Designing a nanobody against a bacterial VOC domain protein

A lone tryptophan sits on a strand of this bacterial VOC domain-containing protein, near a stretch rich in acidic residues, and the starting nanobody was modelled against that surface. No binding measurements enter this account: every structure and outcome was computed.

Target: MPRRVALVSLLVADYDEAIAFYVGKLGFSLVEDTDMGHGKRWVVVSPGGDGTQFLLARAVGEQAEAIGRQGGGRVWLFLHTDDFAGDHARMSQAGVRFLEEPRHEAYGTVVVFEDLSGNRWDLMQPKA

Starting nanobody: QVQLQESGGGSVQPGGSLTLSCAASGYKDEYYSSGWFRQAPGKENEGVAAILYLASITTYADSVKGRFTISRDNAKDTVYLRMNSLKPEDTAIYYCASRVRIRGGRWSADYWGQGTQVTVSS

Computed backbone of the complex, before any changes:
């Protein structure tokens, strides 16, 4: 069986605030949202396609110090798109914070944005 | 378009067993949660069992715990509900569902099958 990364955990302060961002602003799909007891929820969002999905994990205790710092200050996650202009416009209109103007590199069109916690992502359309 | 098709319904005597199957097609994201709901005559639709993204996480209505088992075969895009120790109270139309969510004890889903009848009577 080939290996793949099925889920990456995104540490968040609040489930509903995170859902509003990833689904409402980034346009991800809400795949699962189920109470697990004692205030814990199993919340999964997907950018689409067959790739890795994201577990929205409410930080507890010392995990709160990692909110927004999961990439250590680097661009942490790389979100590919086949419609950069459309996604960039839609995310900007929704209030997503972009840290630069789009760059047109030999490998594709790319821009850095911040998620709700401050982690940095690339939005990138690779050159065909 | 996601399409869900149930099979395996029928009539059994109290204490009997049935296994329902739900074949799914049209998925682009293969790891959606799945579940079963039922509607008895004159009653509201209720959640019965759900299986989350990782398949090892399952949830059941209290009325069926210990008697019903939900499982999933991802290779066949098929979800099963094995029903043992059936009671007359289990008589209902059973619906397969996808993108099942359970919040505050309330069950909901985005995609639904057509339903299959289960009748438990002597």
């Amino acid at each position: 069986m080939p290996r793949r990364v099925a889920l990456v955990s995104l540490l968040v302060a609040d489930y509903d605030e995170a859902i509003a961002f990833y689904v409402g602003k980034l346009g991800f799909s809400l795949v699962e949202d189920t109470d697990m007891g004692h205030g814990k929820r199993w919340v999964v969002v997907s950018p689409g396609g067959d790739g890795t999905q994201f577990l929205l994990a409410r930080a507890v205790g010392e995990q709160a110090e990692a909110i927004g710092r999961q990439g250590g200050g680097r661009v942490w996650l790389f979100l590919h798109t086949d419609d950069f202009a459309g996604d960039h416009a839609r995310m900007s209109q929704a209030g997503v914070r972009f840290l630069e103007e789009p760059r047109h590199e030999a490998y594709g069109t790319v821009v850095v944005f911040e998620d709700l916690s401050g982690n940095r992502w690339d939005l990138m359309q690779p050159k065909a | 378009q996601v399409q869900l098709q149930e099979s395996g319904g029928g009539s059994v005597q109290p204490g009997g067993s049935l296994t329902l199957s739900c074949a799914a097609s049209g998925y682009k994201d293969e790891y959606y949660s799945s579940g079963w709901f039922r509607q008895a005559p004159g009653k509201e639709n209720e959640g019965v069992a759900a299986i989350l993204y990782l398949a090892s996480i399952t949830t059941y209505a209290d009325s069926v715990k210990g008697r019903f088992t939900i499982s999933r075969d991802n290779a066949k895009d098929t979800v099963y509900l094995r029903m043992n120790s059936l009671k007359p109270e289990d008589t209902a139309i059973y619906y397969c569902a996808s993108r099942v969510r359970i919040r505050g004890g309330r069950w909901s889903a985005d995609y639904w099958g057509q339903g299959t009848q289960v009748t438990v009577s002597s």

Numbering runs sequentially along each chain rather than by an antibody scheme. The binder's CDR1 lay by target R4 and V31, CDR2 covered target L7 and the tryptophan, W42, and CDR3 ran along target L30 to D35. All changes were to the binder, and the best design so far served as the parent sequence.

The first trial was D29->Y + V100->Y + R101->S. D29 and V100 had only grazed the target, whereas R101 hydrogen-bonded to the backbone of target L30 and packed against L30 and D33. Computed binding went down, and no reliable pose emerged. Serine may have been too short to replace R101, or the tyrosines too bulky.

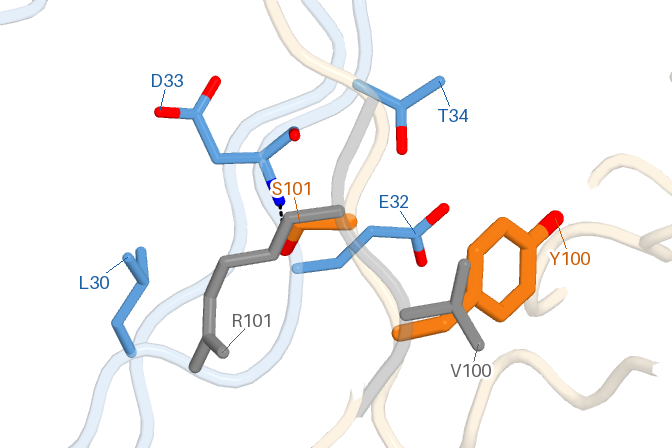
R101->S and V100->Y near target L30, E32, D33 and T34, with old side chains gray, new ones orange and target residues blue. Each close-up shows one of several predicted models, with close polar atoms joined by dashes; the description keeps to bonds found in a majority of the models.

Next came K28->T + D29->S + L52->P + G104->R. The first two positions were peripheral, L52 rested on target T34 and W42, and the G104 backbone bonded to target D35. Predicted affinity was far lower, with no convincing placement. Introducing proline and removing glycine both restrict the backbone, which could have distorted the loops.

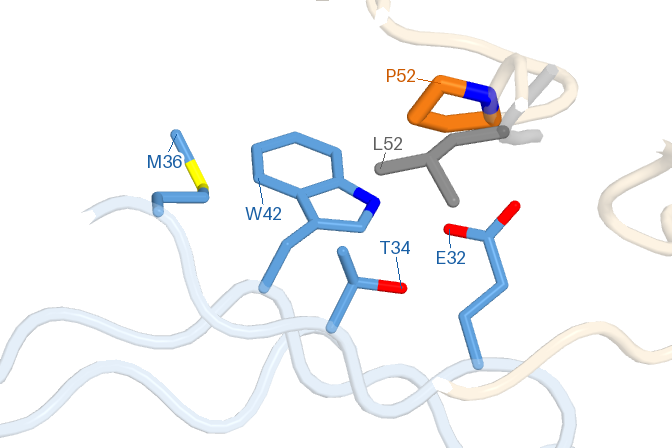
L52->P beside target E32, T34, M36 and W42.

V100->R + I102->K + R103->Q altered CDR3. V100 brushed target T34, I102 paired backbone to backbone with target D33 and D35, and R103 formed salt bridges to both aspartates. The variant ranked far worse and could not be docked with confidence. Extra positive charge evidently did not guarantee a fit to this acidic strand.

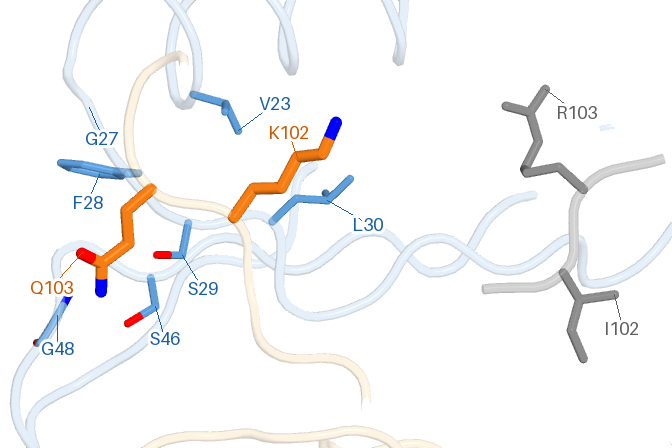
R103->Q and I102->K laid onto the parent pose, with target F28, S29, L30 and S46 among the residues drawn.

In S33->T + L52->Q + R99->Q, S33 had packed on target E32, L52 on T34 and W42, and R99 had skimmed target S29 to V31. The combination was predicted to be severely damaging. Without a dependable pose, I could only suspect crowding at position 33 or a poor match between glutamine and the tryptophan.

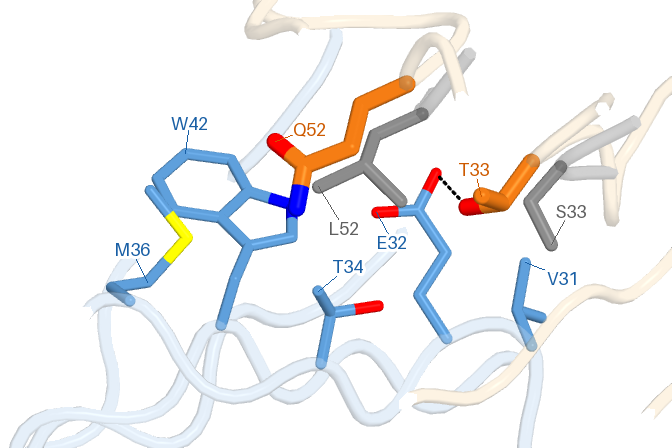
L52->Q and S33->T near target E32, T34 and W42.

S33->H + I57->F + R103->N replaced residues touching target E32, M36 and the aspartate pair, respectively. Computed binding fell steeply, and the pose became uncertain. A ring at position 33 may not have fitted, though the other changes could equally have contributed.

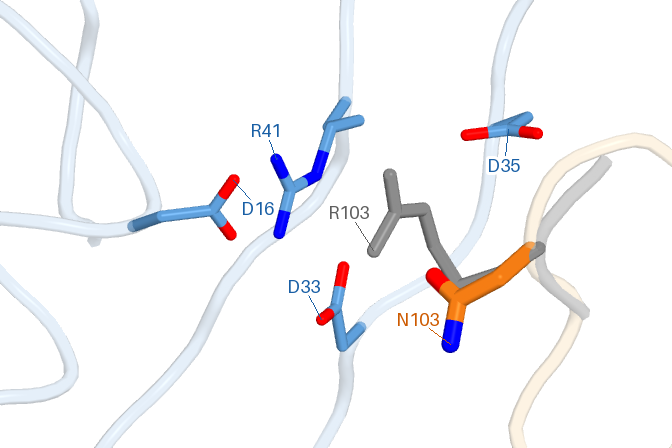
R103->N laid onto the parent pose by target D33, D35 and R41.

L52->D + Y53->S + L54->S + I102->D involved the CDR2 residues covering target W42 and L7, plus I102, which lay on target T34. These changes were expected to hurt badly, and no trustworthy complex formed. They stripped away hydrophobic surface and brought carboxylates toward an acidic strand, both plausible liabilities.

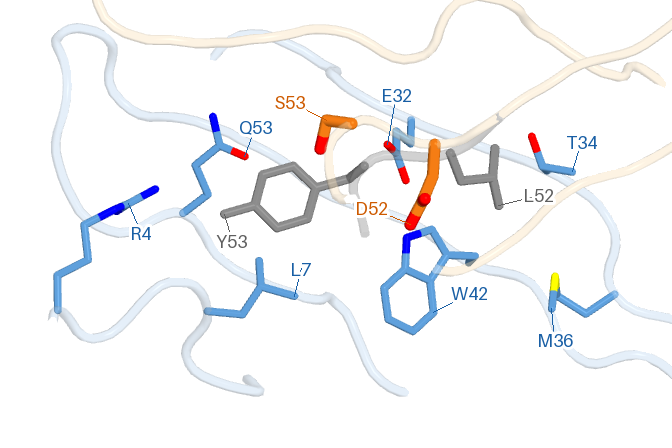
Y53->S and L52->D laid onto the parent pose near target L7, E32 and W42.

The following trial combined D29->A + A55->I + R101->K. D29 had grazed target G49 and Q53, A55 had no lasting contact, and R101 held target L30 and D33. Predicted affinity was higher, and this became the parent sequence. I55 now packed on W42, while K101 kept the L30 backbone bond and added packing on target E32. A29 made no steady contact, and binder Y31 traded its hydrogen bond to target R4 for one to Q53. Better coverage of the tryptophan was a likely contributor.

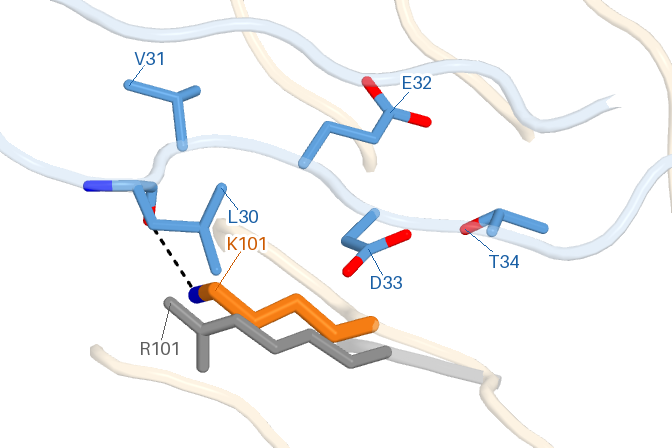
R101->K against target L30 to T34.

Then came Y53->W + I55->A + K101->R. Y53 had touched target L7, V44 and E32, I55 covered W42, and K101 lay across L30, E32 and D33. This design ranked worse. W53 reached target A6 and Q53 but left V44, A55 lost W42, and R101 gave up the E32 packing. The larger ring apparently could not offset the reversions, or was itself a burden.

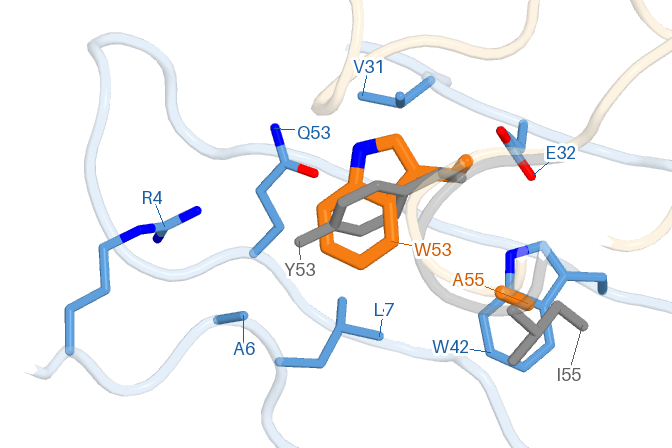
Y53->W and I55->A near target A6, L7, W42 and Q53.

In E30->D + Y31->L + S34->T + L52->Y, binder E30 and S34 had no persistent contacts, Y31 touched target R4 and Q53, and L52 packed on target E32, T34 and W42. Computed binding went up, and all four changes were carried forward. D30 formed a salt bridge with R4, L31 still packed there, and Y52 added a hydrogen bond to target T34. Binder T34 remained out of contact. The new polar links may have outweighed Y53's loss of L7 and E32.

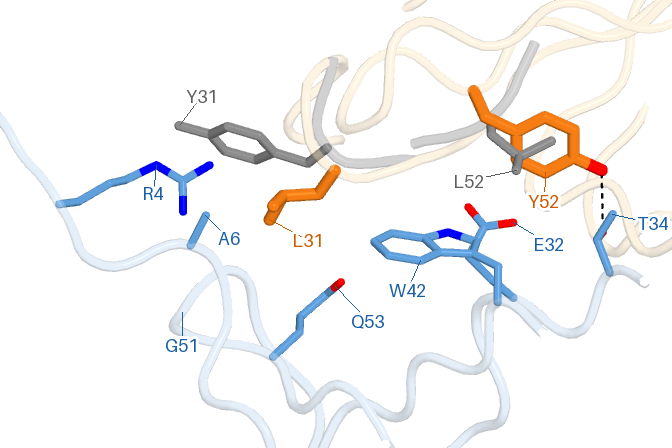
L52->Y and Y31->L with target R4, E32, T34 and W42.

Y32->F + Y52->L + I55->S + R99->K changed two residues lying on target V31 (Y32 and R99) and two on W42 (Y52 and I55). Predicted affinity was much lower, with no credible pose. Leucine had served at position 52 before, so my suspicion fell more on losing I55, although the conservative changes over V31 could not be cleared.

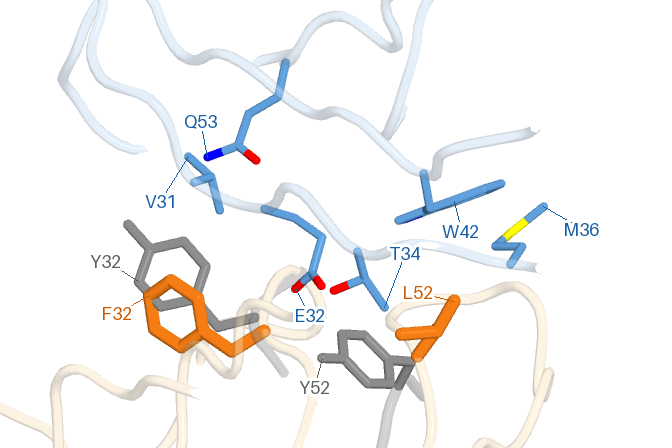
Y52->L and Y32->F near target V31, T34 and W42.

For L31->Y + I57->F + W107->Y, L31 had rested on target R4, I57 had just reached target M36, and W107 had no steady partner. The set was expected to hurt. Y31 still packed on R4, F57 packed on M36, and Y107 stayed clear of the target, so the contacts did not explain the decline.

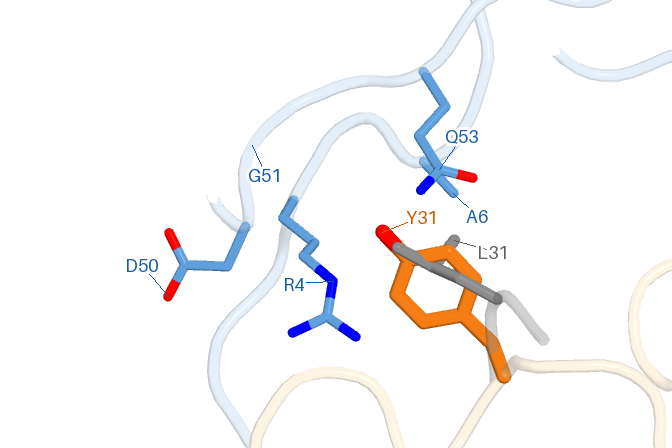
L31->Y near target R4, A6 and Q53.

R99->Y + K101->F + R103->H replaced CDR3 residues that had packed on target V31, bonded to the L30 and V31 backbone, and bridged D33 and D35, respectively. The result ranked far worse and lacked a reliable pose. Removing three positive charges together may have cost too much against the acidic strand.

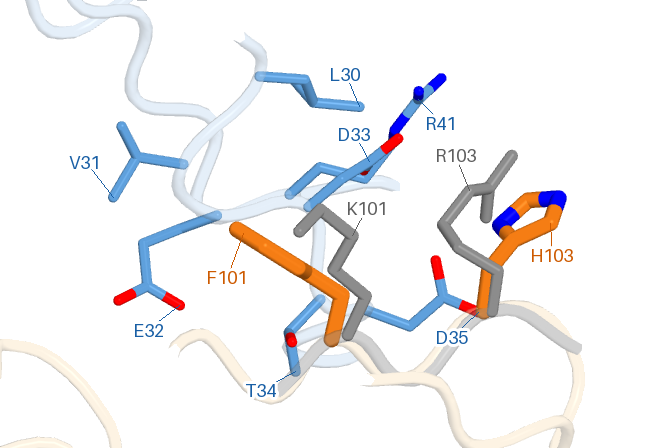
K101->F and R103->H laid onto the parent pose along target L30 to D35 and R41.

In S33->G + Y52->T + R103->F, S33 had hydrogen-bonded to target E32, Y52 had touched E32, T34 and W42, and R103 had bridged the aspartates while sitting near target R41. The combination was predicted to be advantageous and became the parent sequence. The pose shifted. G33 kept a backbone bond to E32, T52 packed on E32 and W42, and F103 lay against R41. CDR1 let go of R4 and formed backbone bonds to target G49 and D50. Smaller residues at 33 and 52 may have allowed this reseating, while phenylalanine removed a repulsion between arginines. Relief of repulsion alone seemed insufficient, since variants with glutamine, asparagine or histidine at 103 had fared poorly.

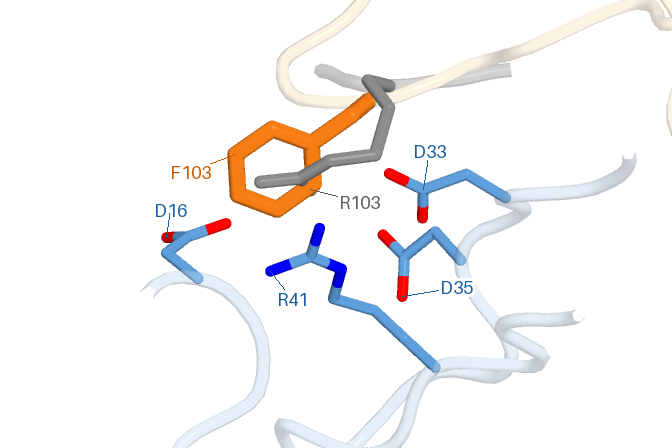
R103->F beside target D33, D35 and R41.

A29->L + I55->A + K101->R followed. A29 had nestled against target G48 and G49, I55 against W42, and K101 against L30 and D33. Computed binding dropped sharply, and no pose could be trusted. Leucine may have crowded the glycine loop, and the two reversions had already appeared together in a weaker design.

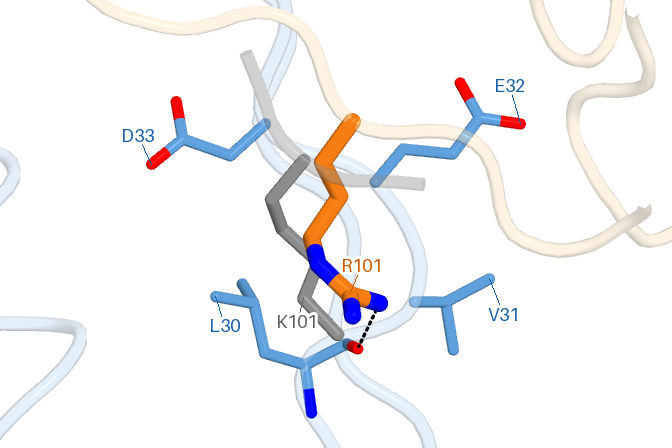
K101->R alongside target L30 to D33.

In D30->E + T52->L + K101->R + F103->R, D30 had been free of steady contacts, T52 touched target E32 and W42, K101 touched L30 and D33, and F103 touched R41. Predicted affinity was far lower. E30 found no partner, L52 packed on target T34 and W42, and R101 bonded to the L30 backbone. R103 regained its salt bridges but again approached R41, and CDR1 lost contacts with G49 and D50. The restored bridges apparently did not make up for that repulsion and the looser loop.

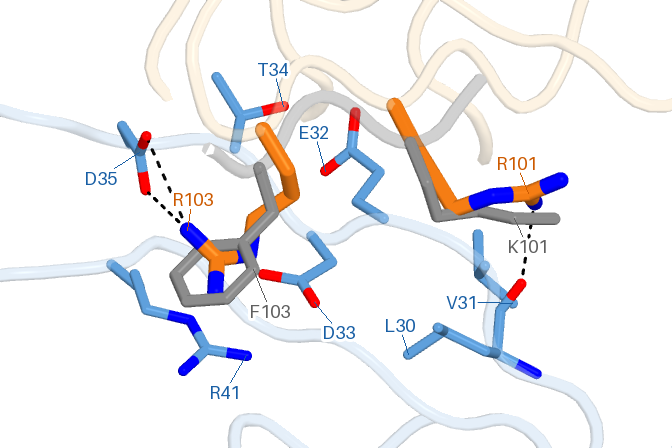
K101->R and F103->R along target L30 to D35 and R41.

The best design was therefore the one produced by S33->G + Y52->T + R103->F. It ranked far better than the start, with a confidently predicted interface.

Final nanobody: QVQLQESGGGSVQPGGSLTLSCAASGYKADLYGTGWFRQAPGKENEGVAAITYLISITTYADSVKGRFTISRDNAKDTVYLRMNSLKPEDTAIYYCASRVKIFGGRWSADYWGQGTQVTVSS

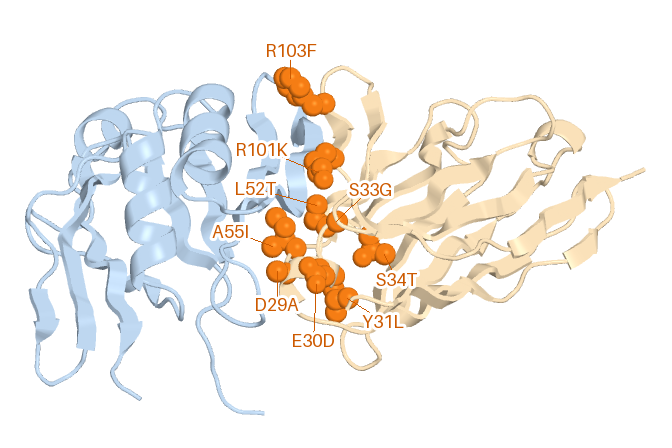
The final complex, with the target pale blue, the binder pale orange and side chains differing from the start as orange spheres.

Since changes always came in groups, preferences at single positions remained inferences. The predictions favored covering target W42 with binder T52 and hydrophobic I55 and I57, and keeping L54 on target A6 and L7 and Y32 and R99 over V31. They favored backbone bonds to the acidic strand from G33, Y53 and I102, lysine at 101 across target L30 and D33, phenylalanine at 103 against target R41, and a small residue at 29 beside the G48 to D50 loop. They disfavored shrinking I55, enlarging position 33, replacing CDR2's hydrophobic residues with small polar or acidic ones, and pursuing salt bridges that put an arginine next to target R41.